Scientist: The target is the putative Se/S carrier protein-like domain-containing protein from Eubacterium.

Target sequence: MRDSDYGIIAFENTHSAMTAERVLTGLLDFILMPTPREIAAGCGIAMRLSLEAVPEALAQLDTAGFDSSLRQAYRIITDDGAPRAEALPG

Starting nanobody, numbered sequentially: QVQLQESGGGLVQAGGSLRLSCAASGTISDLFIMGWYRQAPGKERELVAGILFDGYTLYADSVKSRFTISRDNAKNTVYLQMNSLKPEDTAVYYCAARLFYQSRSYYWGQGTQVTVSS

Modelled complex:
């Protein structure tokens, strides 16, 4: 794992993205950003967080009853080439 | 740094209309949301309407169907068309903005008074 790699949670729609922000605020460090071009998602809002925090973020969303079909986590790989996105389990 | 300039407030009779404007300037390339909150005397500030960078709109239930938010992206200006105004809509209306890449930090305008008389 490279130090510059990070996690992204992408969403199928804007409502789900805003819901996820509400659920995770105060629990984890994250920011909202435009969905990276490398990711095919239903909406243009993504959540960026440390790669190490992704499993807890998904667990917290599941605990809150968030529909897992509305989100997908990715590792953004920052090689010396163009950035790539690798889907993460969960 | 984001600066917000509101205009369009005033006194209007119940059933009337007003249009609020809010222009954003400064470091706004990552502008995420613009919209309005309002605060009546003795009450907490509450969301009225918001519009996201992609055009998605949000409304408080109390103003749905009566208020319409829109955005002129070329001017970085949002408008709130307020129809069928009621005395309960009387408040100071604050323009608000959020940027991407920042925690839930809001930038606020100075506020504009809307007074709806019966």
């Amino acid at each position: 794992m490279r130090d510059s790699d990070y996690g992204i949670i992408a969403f199928e729609n804007t409502h789900s993205a805003m819901t996820a922000e509400r659920v995770l605020t105060g629990l984890l460090d994250f920011i909202l950003m435009p969905t990276p071009r490398e990711i095919a998602a239903g909406c243009g809002i993504a959540m960026r967080l440390s790669l190490e925090a992704v499993p807890e973020a998904l667990a917290q969303l599941d605990t809150a009853g968030f529909d897992s079909s509305l989100r997908q986590a990715y590792r953004i790989i920052t090689d010396d080439g163009a950035p790539r996105a690798e889907a993460l389990p969960g | 740094q984001v600066q917000l300039q509101e205009s369009g407030g005033g006194l209007v009779q119940a059933g009337g209309s007003l249009r609020l404007s809010c222009a954003a300037s400064g470091t706004i390339s990552d502008l995420f949301i613009m919209g309005w909150y309002r605060q009546a005397p003795g009450k907490e500030r509450e969301l009225v309407a918001g519009i996201l960078f992609d055009g998605y709109t949000l409304y408080a239930d109390s103003v749905k169907s009566r208020f319409t938010i829109s955005r002129d992206n070329a001017k970085n200006t949002v408008y709130l068309q307020m129809n069928s105004l009621k005395p309960e809509d009387t408040a100071v209306y604050y323009c608000a903005a959020r940027l991407f890449y920042q925690s839930r930090s809001y930038y606020w305008g100075q506020g504009t008074q809307v007074t709806v008389s019966s």

Colleague: All structures and binding outcomes here are predictions from modeled complexes, not measurements.

Scientist: What does Y56G do in the binder's CDR2?

Colleague: Tyr56 rests against the target's helical Thr14. The replacement is predicted to be deleterious. No reliable pose emerges, perhaps because glycine removes the packing ring and loosens the loop.

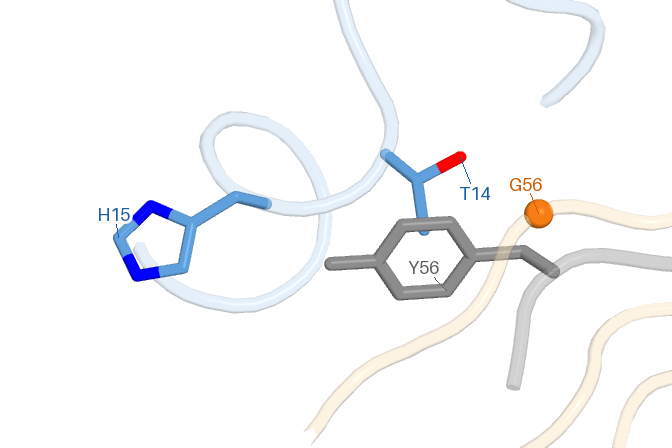
Y56G near target Thr14 and His15, with the old side chain gray, the new orange and target residues blue. Only one of the repeated predictions is pictured each time, with dashes for its possible hydrogen bonds; the description keeps to bonds found in a majority of the models.

Scientist: How about I33L in CDR1 with F100E in CDR3?

Colleague: Binder Ile33 grazes target Met18, while Phe100 lies against the target's Leu32, Met33 and Pro34. The predicted effect is strongly negative, and the pose is uncertain. Burying a charge on that nonpolar strand may be costly, though neither replacement is isolated.

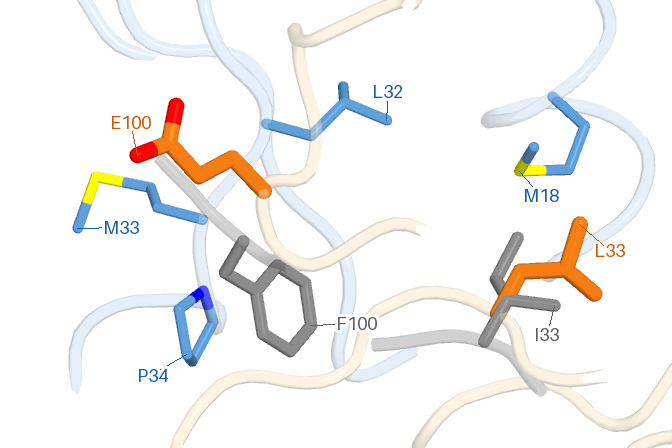
I33L and F100E, overlaid on the earlier pose, with target Met18, Leu32, Met33 and Pro34.

Scientist: And Y101F, also in CDR3?

Colleague: Tyr101 covers target Ile31, Met33 and Pro34, and forms a backbone-to-backbone hydrogen bond with Leu32. This is predicted to be neutral, so the starting design stays. Phenylalanine loses only Ile31, while binder Tyr56 picks up target His15. The hydroxyl appears dispensable.

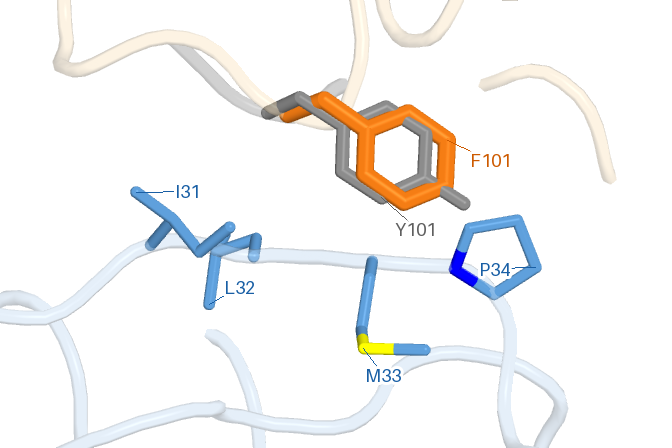
Y101F beside target Ile31, Leu32, Met33 and Pro34.

Scientist: What happens with S103P in that loop?

Colleague: Ser103 has no consistent target contact. Proline is predicted to be beneficial and enters the running best. It only brushes target Ile31, and binder Arg104 loses target Thr25, so contacts explain little. It may stiffen CDR3 in a suitable shape.

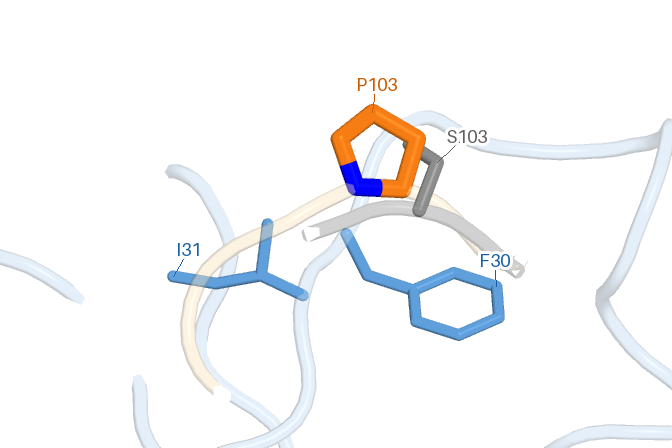
S103P near target Phe30 and Ile31.

Scientist: What about D54N in CDR2?

Colleague: Asp54 has no steady partner on the target. The predicted effect is positive, and the replacement is carried forward. Asparagine hydrogen-bonds to target Thr14, probably helped by an uncharged amide that can donate as well as accept.

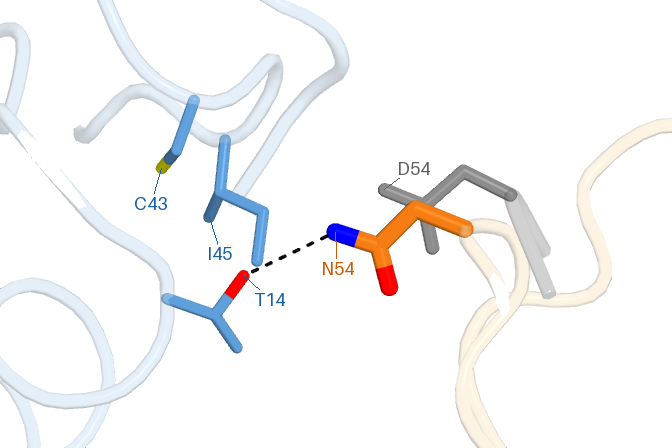
D54N with target Thr14, Cys43 and Ile45.

Scientist: Suppose L52N in CDR2 comes with Y101H?

Colleague: Binder Leu52 lightly contacts target Thr14, Met18 and Ile45, and Tyr101 lies along the target strand. Together they are predicted to be highly deleterious, with no dependable pose. Both put more polar groups against largely nonpolar surfaces, so either could be responsible.

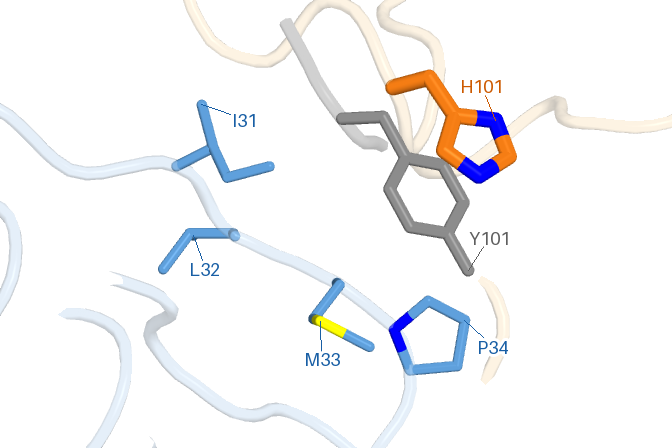
Y101H, overlaid on the earlier pose, with target Ile31, Leu32, Met33 and Pro34.

Scientist: How do F100Y and Y101W fare together?

Colleague: The original rings share target Met33 and Pro34, with Phe100 also on Leu32 and Tyr101 on Ile31. This round has a large negative predicted effect. Tyr100 loses Leu32 and Trp101 loses Ile31, though the backbone bond survives. Poorer packing may be why, but the pair alone cannot show which replacement matters.

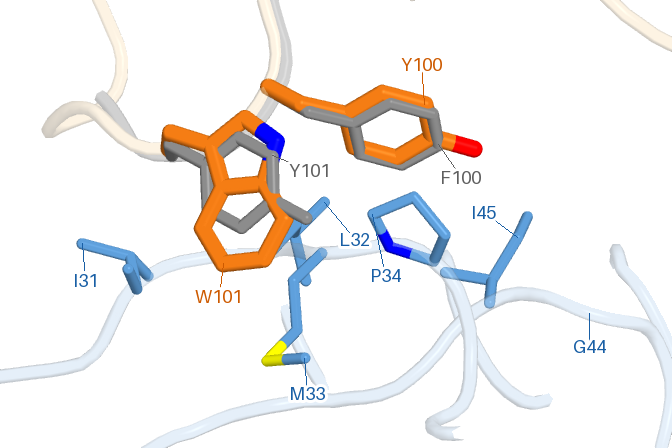
F100Y and Y101W with target Ile31, Leu32, Met33, Pro34, Gly44 and Ile45.

Scientist: And F100L by itself?

Colleague: Phe100 spans target Leu32 through Pro34. Leucine is predicted to be severely deleterious, and the binder finds no convincing placement. Hydrophobicity alone seems insufficient, as leucine lacks the ring's broad, flat face.

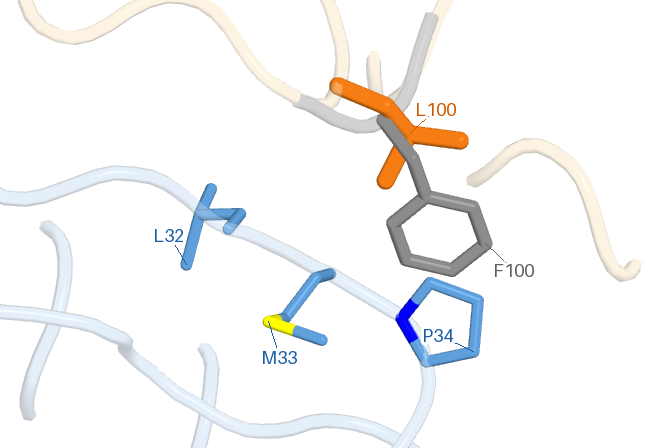
F100L beside target Leu32, Met33 and Pro34.

Scientist: What does R104P do in CDR3?

Colleague: Arg104 leans on the target's helical Glu21. Here the predicted effect is negative. Proline merely skims target Glu21, Thr25 and Phe30, and may also constrain the loop unfavorably.

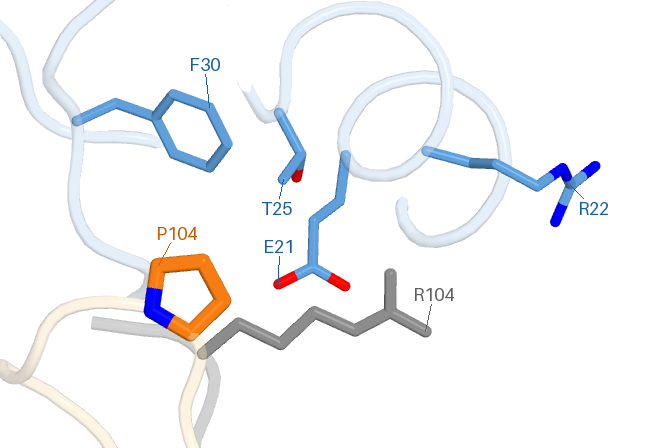
R104P near target Glu21, Arg22, Thr25 and Phe30.

Scientist: How about L52F with L58E, both in CDR2?

Colleague: Leu52 only grazes target Thr14, Met18 and Ile45, and Leu58 makes no lasting contact. The pair is predicted to be beneficial, and both join the running best. Phe52 settles against Thr14 and Met18, while binder Asn54 gains a hydrogen bond to the target's Cys43 backbone. Glu58 has no steady partner. The ring plausibly fills space better, but its contribution is not isolated.

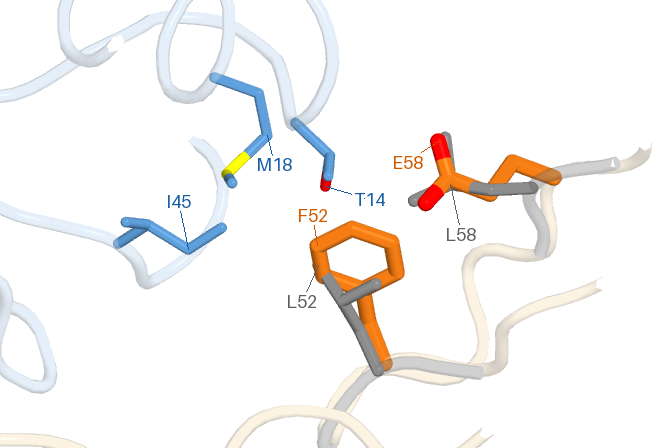
L52F and L58E with target Thr14, Met18 and Ile45.

Scientist: What comes of N54S?

Colleague: Asn54 now hydrogen-bonds to target Thr14 and the Cys43 backbone. Serine is predicted to be deleterious. It holds no steady contact, probably because it is too short to bridge those partners.

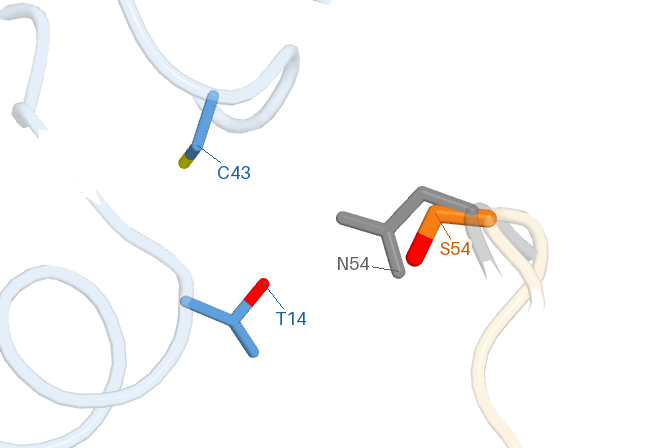
N54S with target Thr14 and Cys43.

Scientist: And Y56F combined with R104N?

Colleague: Tyr56 sits on target Thr14, and Arg104 on target Glu21. The predicted effect is neutral, leaving the running best unchanged. Phe56 and Asn104 retain those contacts, suggesting that neither the hydroxyl nor the positive charge is essential.

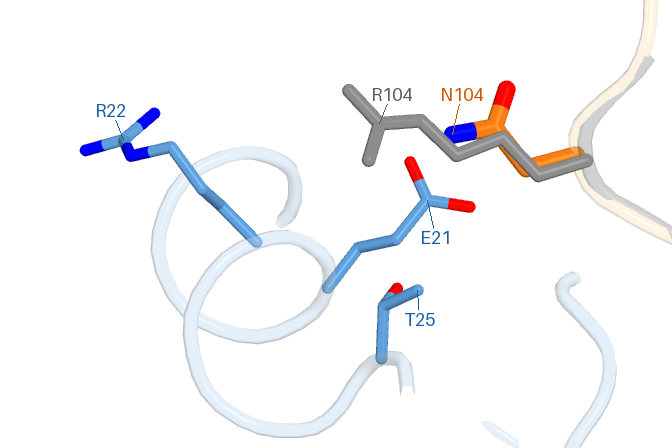
R104N near target Glu21, Arg22 and Thr25.

Scientist: What about Y101R?

Colleague: Tyr101 still covers target Ile31, Met33 and Pro34 and bonds to the Leu32 backbone. For arginine, the predicted effect is negative. It keeps the backbone bond and Met33 but loses Ile31 and Pro34. A flexible, charged chain probably covers this nonpolar patch less well than a ring.

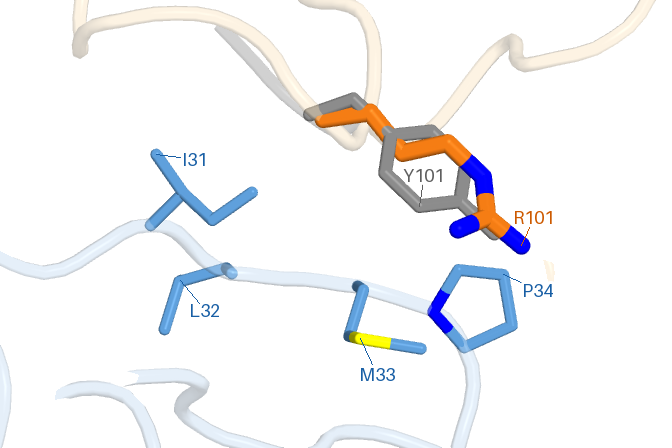
Y101R beside target Ile31, Leu32, Met33 and Pro34.

Scientist: How does F100L fare in the current running best?

Colleague: Phe100 rests on target Leu32, Met33 and Pro34, as before. The replacement is again predicted to be strongly deleterious. This time there is a pose: leucine reaches Met33 and Pro34 but misses Leu32, and binder Phe53 loses target Gly44. The smaller side chain apparently underfills the site.

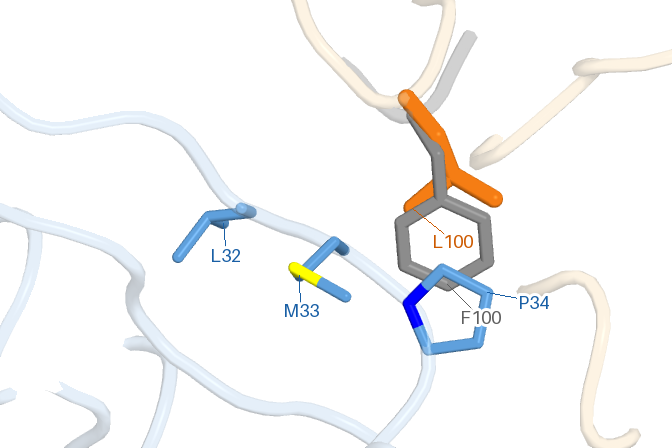
F100L with target Leu32, Met33 and Pro34.

Scientist: And Y101W alone?

Colleague: It replaces the tyrosine over target Ile31, Met33 and Pro34. Tryptophan is predicted to be neutral and is not adopted. It preserves that packing and the Leu32 backbone bond. This points to F100Y, or the combination, as the trouble in their shared round, although the binder has since changed.

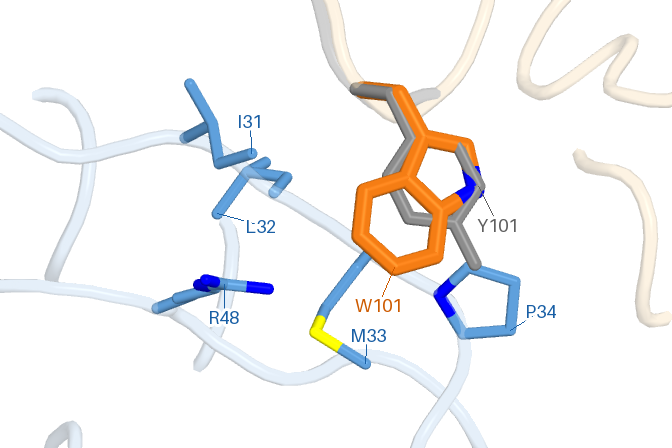
Y101W with target Ile31, Leu32, Met33, Pro34 and Arg48.

Scientist: What happens with N54Y and Y101K?

Colleague: Asn54 bridges target Thr14 and Cys43, while Tyr101 lines the target strand. The predicted effect is sharply negative, with no trustworthy pose. Tyrosine may crowd the amide's site, and lysine may share arginine's drawback, but their effects cannot be separated.

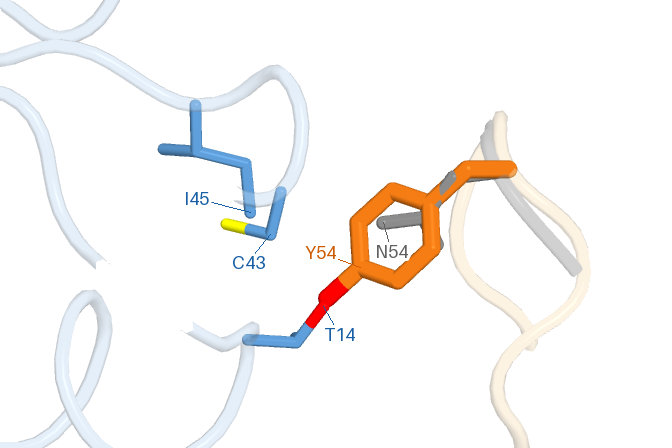
N54Y, overlaid on the earlier pose, with target Thr14, Cys43 and Ile45.

Scientist: Which design is best overall?

Colleague: The one carrying L52F, D54N, L58E and S103P. It is predicted to bind far better than the start, with a confidently modeled interface.

Final sequence: QVQLQESGGGLVQAGGSLRLSCAASGTISDLFIMGWYRQAPGKERELVAGIFFNGYTEYADSVKSRFTISRDNAKNTVYLQMNSLKPEDTAVYYCAARLFYQPRSYYWGQGTQVTVSS

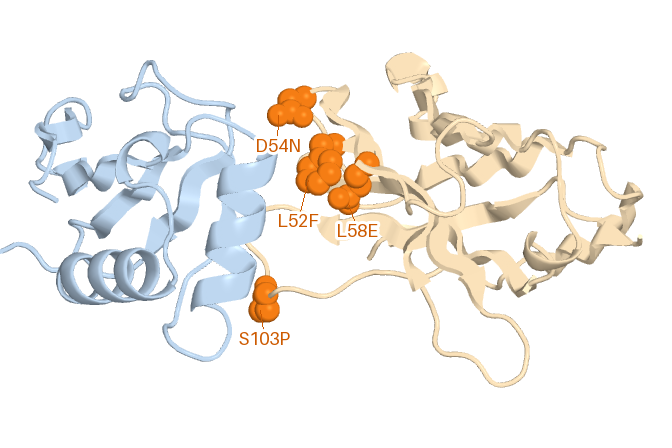
The final complex, with the target pale blue, the binder pale orange and side chains differing from the start as orange spheres.

Scientist: So what does this target want from a binder?

Colleague: The predictions favor aromatic packing on its nonpolar surface. Along the target strand from Ile31 to Pro34, they favor phenylalanine at binder position 100 and tyrosine, phenylalanine or tryptophan at 101, whose backbone bonds to Leu32. Around target Thr14 and Met18, they favor rings at 52 and 56, and asparagine at 54 linking Thr14 to Cys43. Proline suits 103, while 104 appears to accept arginine or asparagine. Phe52 is supported only alongside Glu58.

Other binder contacts persist but were never varied: Phe32 on target Met18, Leu32 and Ile45, Phe53 on Gly44 and Ile45, and Arg98 in a salt bridge with Glu21.

The predictions disfavor leucine at 100, arginine at 101, serine or aspartate at 54, glycine at 56 and proline at 104. On evidence from paired replacements only, they also caution against glutamate or tyrosine at 100, histidine or lysine at 101, asparagine at 52 and tyrosine at 54.